Scientist: The target is a DUF2004 domain-containing protein from the Terrabacteria group, possibly just one domain of it: MSLLNECIEALGDNANVLSNSDTELIFSAFEDAFPITKWARIDWDKIDEKIKFDSSSDILSYLRDRFSPEDLDKHFYILWDNASLPTIKVKLEQILNAIDDVTAVSFDTWIFSPELGYVIEFYHEGEITIGIVSNSM

The starting nanobody, numbered sequentially along its chain, is: QVQLQESGGGLVQAGGSLRLSCTTSGFTSGIIILSWFRQAPGEEREFVGRIMVGINIIRYADSVKGRFTISRDNAKNTFYLQMNSLKTEDTAVYYCAAVSYSYVGAYWGQGTQVTVSS

This is the structural model for those sequences.
Amino acid sequence: MSLLNECIEALGDNANVLSNSDTELIFSAFEDAFPITKWARIDWDKIDEKIKFDSSSDILSYLRDRFSPEDLDKHFYILWDNASLPTIKVKLEQILNAIDDVTAVSFDTWIFSPELGYVIEFYHEGEITIGIVSNSM
Amino acid sequence: QVQLQESGGGLVQAGGSLRLSCTTSGFTSGIIILSWFRQAPGEEREFVGRIMVGINIIRYADSVKGRFTISRDNAKNTFYLQMNSLKTEDTAVYYCAAVSYSYVGAYWGQGTQVTVSS
């Protein structure tokens, strides 16, 4: 059983695994909103609104306090730093409930919403960062 | 039920302009991302430009920056690609692709031919 398959099982019902072409489209949109450095990490110097966290429990508490039930039902995209892995479209609440399985799949994980201009980066050295972009800023 | 229809293609002389339209229907939750691609004979499909609708971030391929502009008319459920200063290299079939909240993957139109003569 691959780590990807374990993640899909942990995410539960309606975790939608995207095709290669759709994965490429979403990853390209992610890079447009959150530029990636040559070291495969978001170029945080270009992001004005960002919040850093030391642990998954801290960020989970923050997100559950900040997001309404309606927001938790919105679909986010799980992106990994490995080009052979697909993107998964699934509700934010399901991602948060399975976060350990989601972040275990590869070295780096991004949880991205093009609708909200929102990203959570789980970097392999332990840094967790929320980024928010908006054209109105 | 969901449909994307490109239109506005045709034959134009180099230096001319065309405006392509992508009319969308059947998207109950709205469109999050609208992308334009093009494909010339014998070549792979090439990114042209994209708008992330909710956050209004627009990006263009380097080959078209300054010449092409993406816009939209929400009342007509239509996105546009304004193509100015056309070159023979712009000859291709142009496609729009849309991602919505409600649907798993992107939906693609049938394409519209743009031919730029010297």

Colleague: All structures and outcomes here are computed predictions, with no laboratory measurement behind them.

Scientist: What does M52L, in the binder's CDR2, do?

Colleague: Predicted affinity is higher, and this variant becomes the working design. Met52 rests against the target's helical Ala29, Asp32 and Ala33, whereas the shorter, branched leucine reaches only Ala29. The binder's Arg50 also loses its hydrogen bond to target Ser28, so the contacts don't explain the gain.

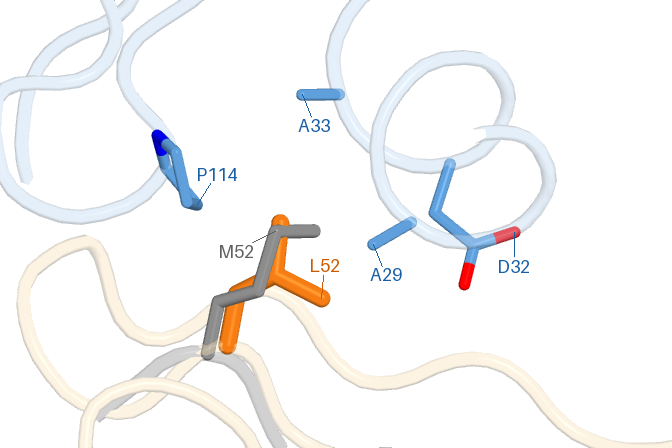
M52L, with the old side chain in gray, the new one in orange, and target Ala29, Asp32, Ala33 and Pro114 in blue. Throughout, dashed lines are the polar contacts of just the one model drawn; some don't hold up in repeat predictions, and the text doesn't count them.

Scientist: How about A106H, in CDR3?

Colleague: It is predicted to be very damaging, so alanine stays. Ala106 hydrogen-bonds through its backbone to target Asp22. Histidine instead presses against target Leu18, Asp22 and Lys89 and bonds to Tyr77. Despite other new contacts, the binder's Tyr101 and Tyr103 lose their backbone bonds to Lys89 while Ser102 gains one, suggesting that the bulky ring displaces the loop.

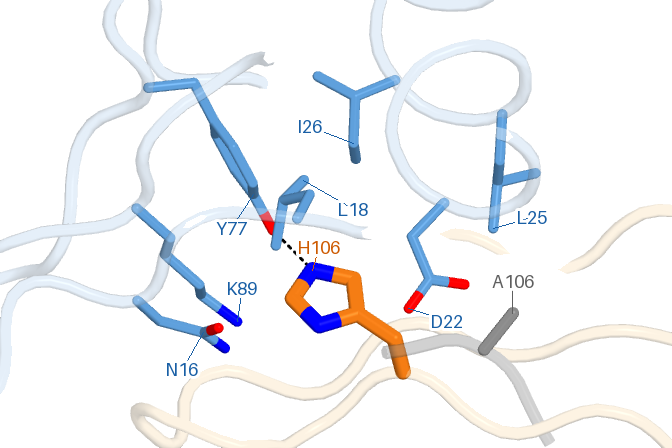
A106H among target Leu18, Asp22, Tyr77 and Lys89.

Scientist: And S100D, in the same loop?

Colleague: That variant is inferior by the score and is dropped. Either residue makes a backbone hydrogen bond to target Lys89, and the binder's Tyr101 gains contact with target Glu115. The added charge may be unwelcome here, but the contacts show no clear cause.

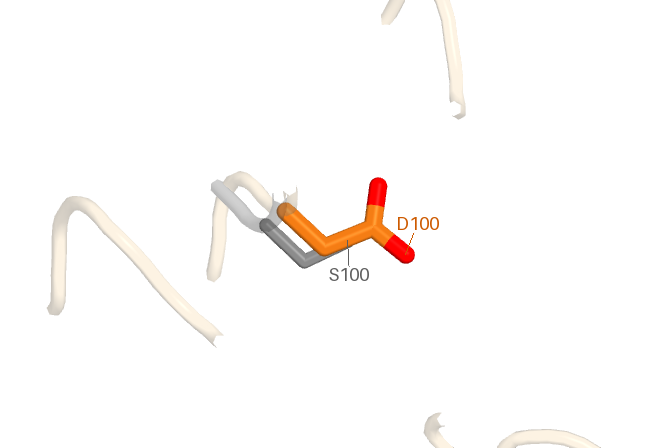
S100D, with no target residue near enough to be drawn.

Scientist: What happens next door with Y101F?

Colleague: It is expected to be a weaker binder, so tyrosine remains. Tyr101 lies against target Lys74 and His75, hydrogen-bonding to His75 and the Asp73 backbone. Phenylalanine keeps only the backbone bond to target Lys89 and leans on Glu115. Since it lacks just the hydroxyl, a polar tip seems useful here.

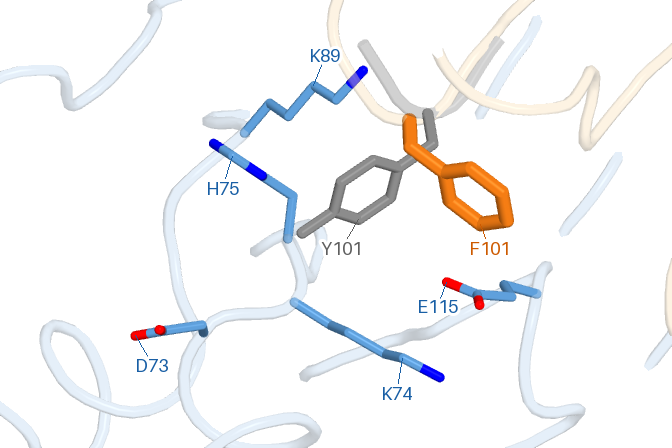
Y101F near target Asp73, Lys74, His75, Lys89 and Glu115.

Scientist: What about A97M, at the base of CDR3?

Colleague: By the model, it is far less likely to bind, and it is discarded. Alanine only grazes target Leu25, while methionine settles against it. The binder's Tyr101 gains a hydrogen bond to target Glu115, but Ile32, Ile33 and Arg50 lose their packing against target Glu115, Pro114 and Ala29, respectively. The longer side chain may push other parts of the interface apart.

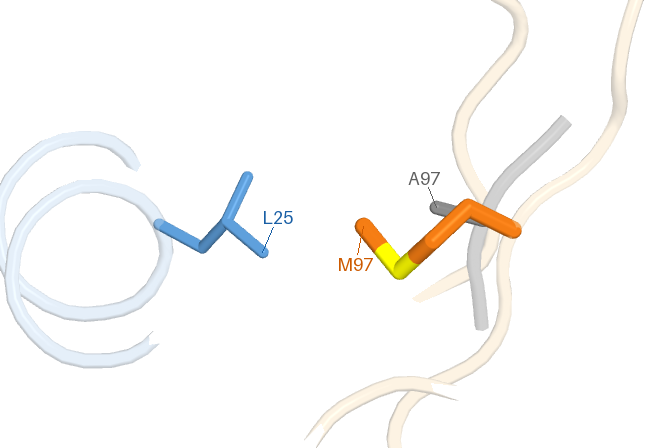
A97M beside target Leu25.

Scientist: How does I55S, in CDR2, fare?

Colleague: Predicted affinity is much lower, so isoleucine is retained. Ile55 sits against Gly117 in a target strand. With serine, the binder cannot be placed reliably, leaving its contacts unknown. Glycine leaves room for a large nonpolar neighbor, a role that small, polar serine probably cannot fill.

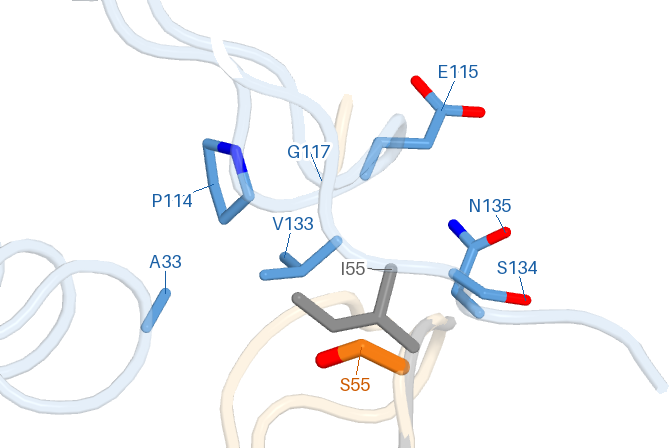
I55S with target Pro114, Gly117, Val133 and Asn135.

Scientist: What comes of Y103S, in CDR3?

Colleague: It is predicted to be advantageous and joins the working design. Both tyrosine and serine hydrogen-bond to target Lys89 through the backbone. The aromatic ring appears dispensable, though the unchanged contacts leave the benefit unexplained.

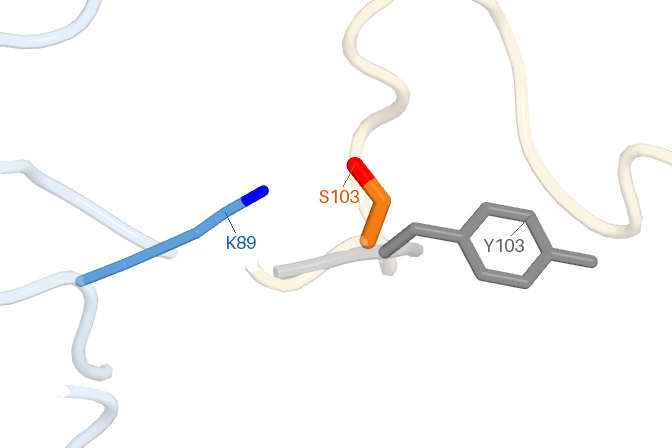
Y103S beside target Lys89.

Scientist: Back in CDR2, what does L52F do?

Colleague: Predicted affinity is about the same, so leucine stays. Phenylalanine extends beyond target Ala29 to Asp32, Ala33 and Pro114. Meanwhile, the binder's Ile55 trades target Gly117 for Leu116, and its Ile57 trades target Ala33 for Asn135. That rearrangement may offset the broader packing.

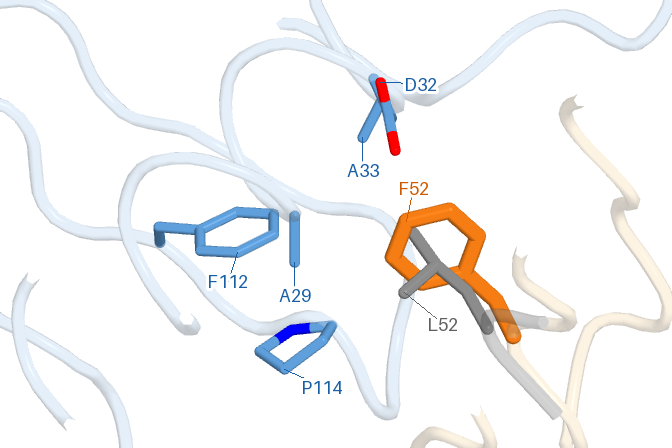
L52F among target Ala29, Asp32, Ala33, Phe112 and Pro114.

Scientist: And Y101E, in CDR3?

Colleague: This variant is superior by the score and becomes the working design. Beforehand, Tyr101 touches target Lys74 and Glu115 and bonds to the Asp73 backbone. Glutamate exchanges these contacts for packing against target His75 and hydrogen bonds to both its backbone and side chain, while keeping the backbone bond to Lys89.

Those bonds seem to outweigh the like charge of nearby target Glu115 and a lost contact between binder Phe37 and target Leu25. This fits the phenylalanine result, since that side chain cannot form such bonds.

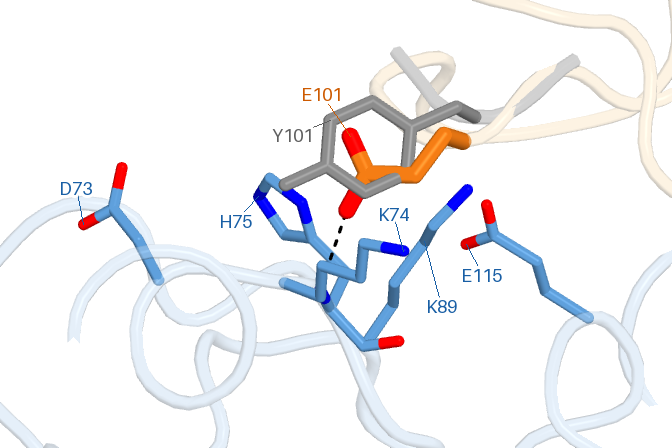
Y101E near target Asp73, Lys74, His75, Lys89 and Glu115.

Scientist: What about V104H, further along the loop?

Colleague: It is predicted to be tolerated, without a gain, and is not kept. Valine touches Asn16 in a target loop, and histidine adds backbone and side-chain hydrogen bonds to it. These may merely replace bonds to water.

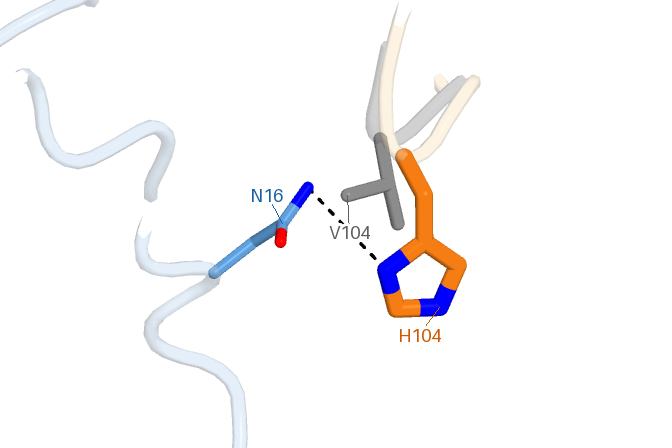
V104H beside target Asn16.

Scientist: How does N56S, in CDR2, compare?

Colleague: It is about level by the score, so asparagine remains. Both residues only brush target Asn135, so shortening the side chain probably has little to disturb.

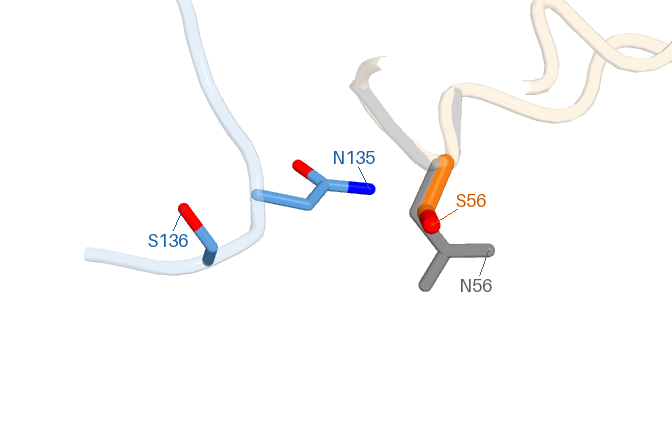
N56S near target Asn135 and Ser136.

Scientist: And G105A, in CDR3?

Colleague: The model finds it about as likely to bind, and glycine stays. Either residue has only glancing contact with target Asp22. The added methyl group apparently fits without finding anything useful to rest on.

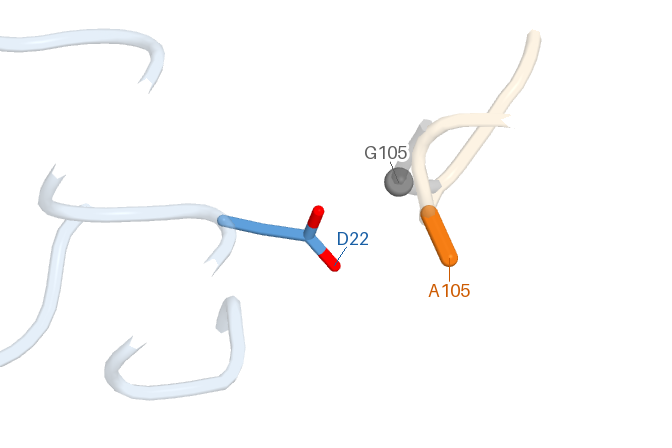
G105A near target Asp22.

Scientist: What does V104T do?

Colleague: Predicted affinity hardly moves, and valine is retained. Threonine has a similar branched shape, with a hydroxyl replacing a methyl, and lies against target Asn16 as valine does. This contact seems indifferent to the added polarity.

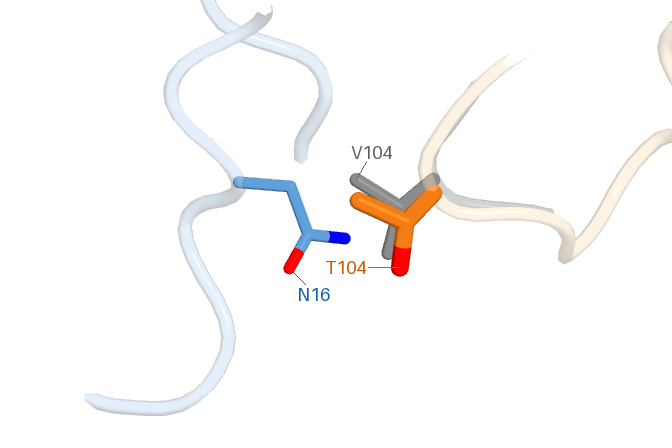
V104T beside target Asn16.

Scientist: What is the effect of N56D, in CDR2?

Colleague: It is expected to bind about equally well and is not adopted. Aspartate gives up the faint contact with target Asn135, and the binder's Ile57 comes away from target Ala33. As with serine, the result suggests that position 56 contributes little.

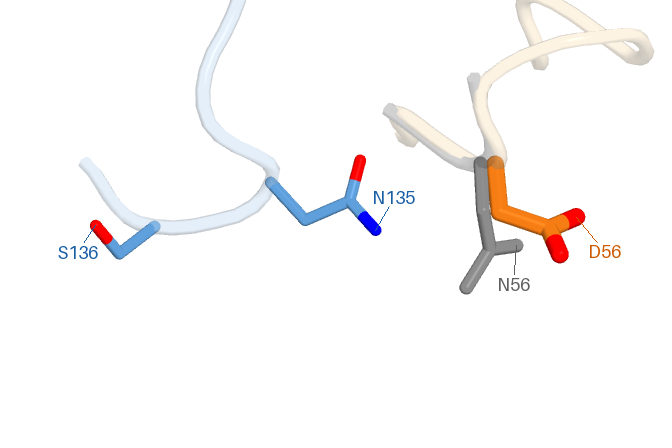
N56D near target Asn135 and Ser136.

Scientist: How about R50H, at the start of CDR2?

Colleague: By the score it is comparable, so arginine stays. Arg50 lies along target Ser28 and Ala29 and forms a salt bridge with Asp32. Histidine still touches Ser28 and hydrogen-bonds to Asp32, while the binder's Arg59 gains a bond to Ser28. These polar contacts may compensate for the salt bridge.

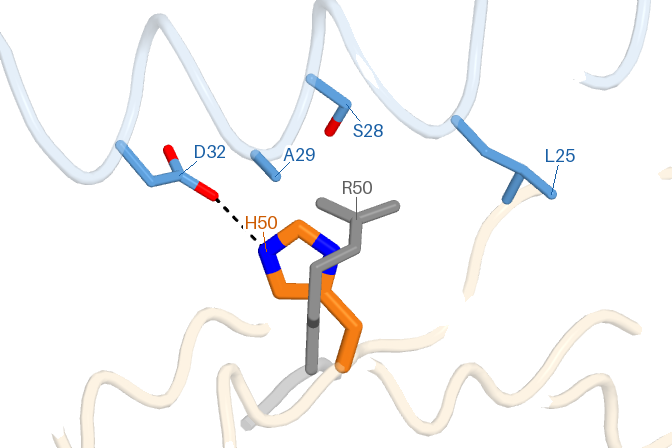
R50H with target Leu25, Ser28, Ala29 and Asp32.

Scientist: And V104Q, in CDR3?

Colleague: Predicted affinity is essentially unchanged, and valine remains. Glutamine preserves the packing against target Asn16 and adds a backbone hydrogen bond to it. As with histidine, extra bonding here appears to bring no net benefit.

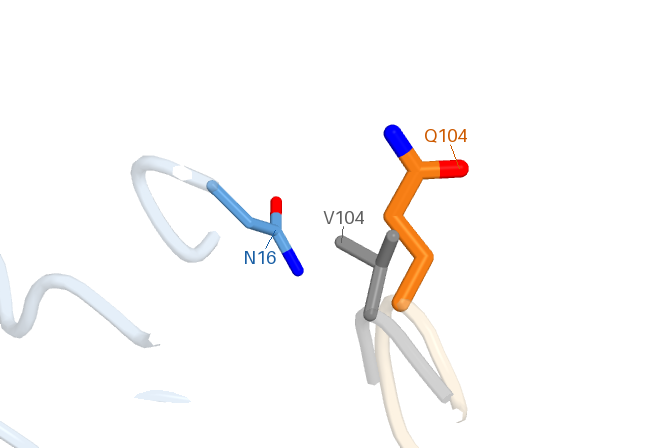
V104Q beside target Asn16.

Scientist: What happens with G54N, in CDR2?

Colleague: The mutation is predicted to be neutral and is left out. Glycine scarcely reaches target Glu115, whereas asparagine rests against it and makes a backbone hydrogen bond to target Asn135. Losing glycine's backbone freedom might cancel those gains.

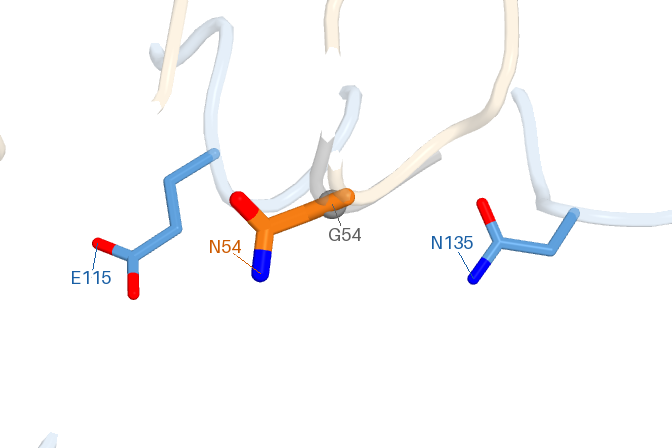
G54N with target Glu115 and Asn135.

Scientist: What about its neighbor, with I55L?

Colleague: It is expected to be a similarly strong binder, so isoleucine stays. Ile55 now covers target Leu116 and Gly117, and leucine keeps the Gly117 contact. Set beside serine, this suggests that nonpolar bulk matters more than the exact branching.

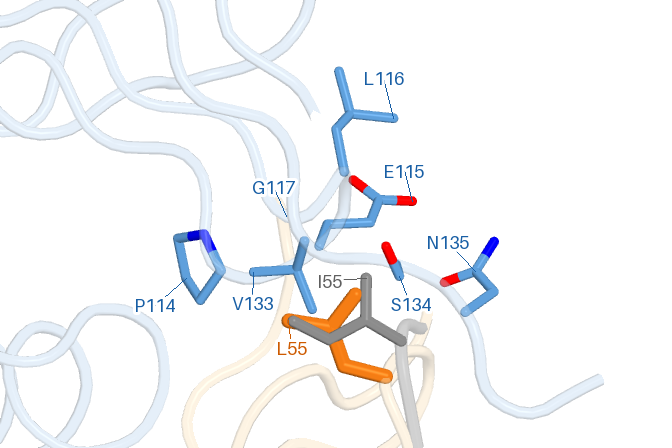
I55L with target Pro114, Leu116, Gly117 and Asn135.

Scientist: Which design comes out best overall?

Colleague: The working design carrying M52L, Y103S and Y101E. Its predicted affinity is far higher than the starting nanobody's, and its interface is modelled with confidence. Its sequence is: QVQLQESGGGLVQAGGSLRLSCTTSGFTSGIIILSWFRQAPGEEREFVGRILVGINIIRYADSVKGRFTISRDNAKNTFYLQMNSLKTEDTAVYYCAAVSESSVGAYWGQGTQVTVSS

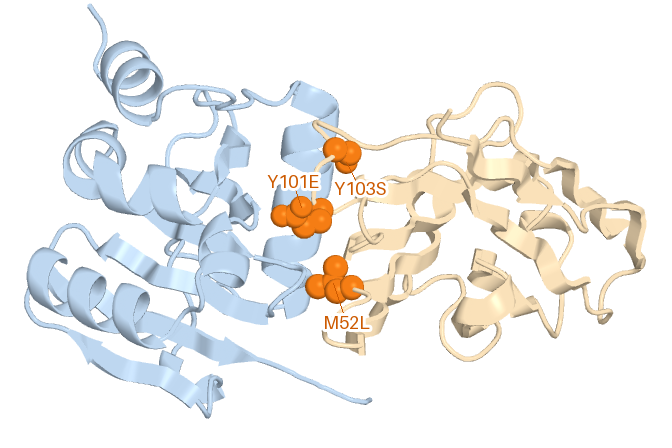
The whole final complex, with the target pale blue, the binder pale orange, and the side chains changed by M52L, Y101E and Y103S as orange spheres.

Scientist: So what does this target want from a binder?

Colleague: The predictions favor a CDR3 whose backbone bonds to target Lys89 from positions 100, 101 and 103, and to target Asp22 from position 106. They prefer a hydrogen-bonding side chain at 101, especially glutamate engaging target His75, and serine over tyrosine at 103.

In CDR2, they favor a sizeable aliphatic residue at 55 against target Gly117, leucine or phenylalanine at 52 against target Ala29, and arginine or histidine at 50 as a partner for target Asp32. The binder's Ile32, Ile33, Ile57 and Arg59 also line the interface, though no variant tests them. Positions 54, 56, 104 and 105 accept the mutations tried without benefit.

Above all, the predictions argue against replacing the alanines at 97 and 106 with bulky residues, or putting a small polar residue at 55. Aspartate at 100 and phenylalanine at 101 are also disfavored. New contacts seem to be worth little when they displace those already holding the loops to the target.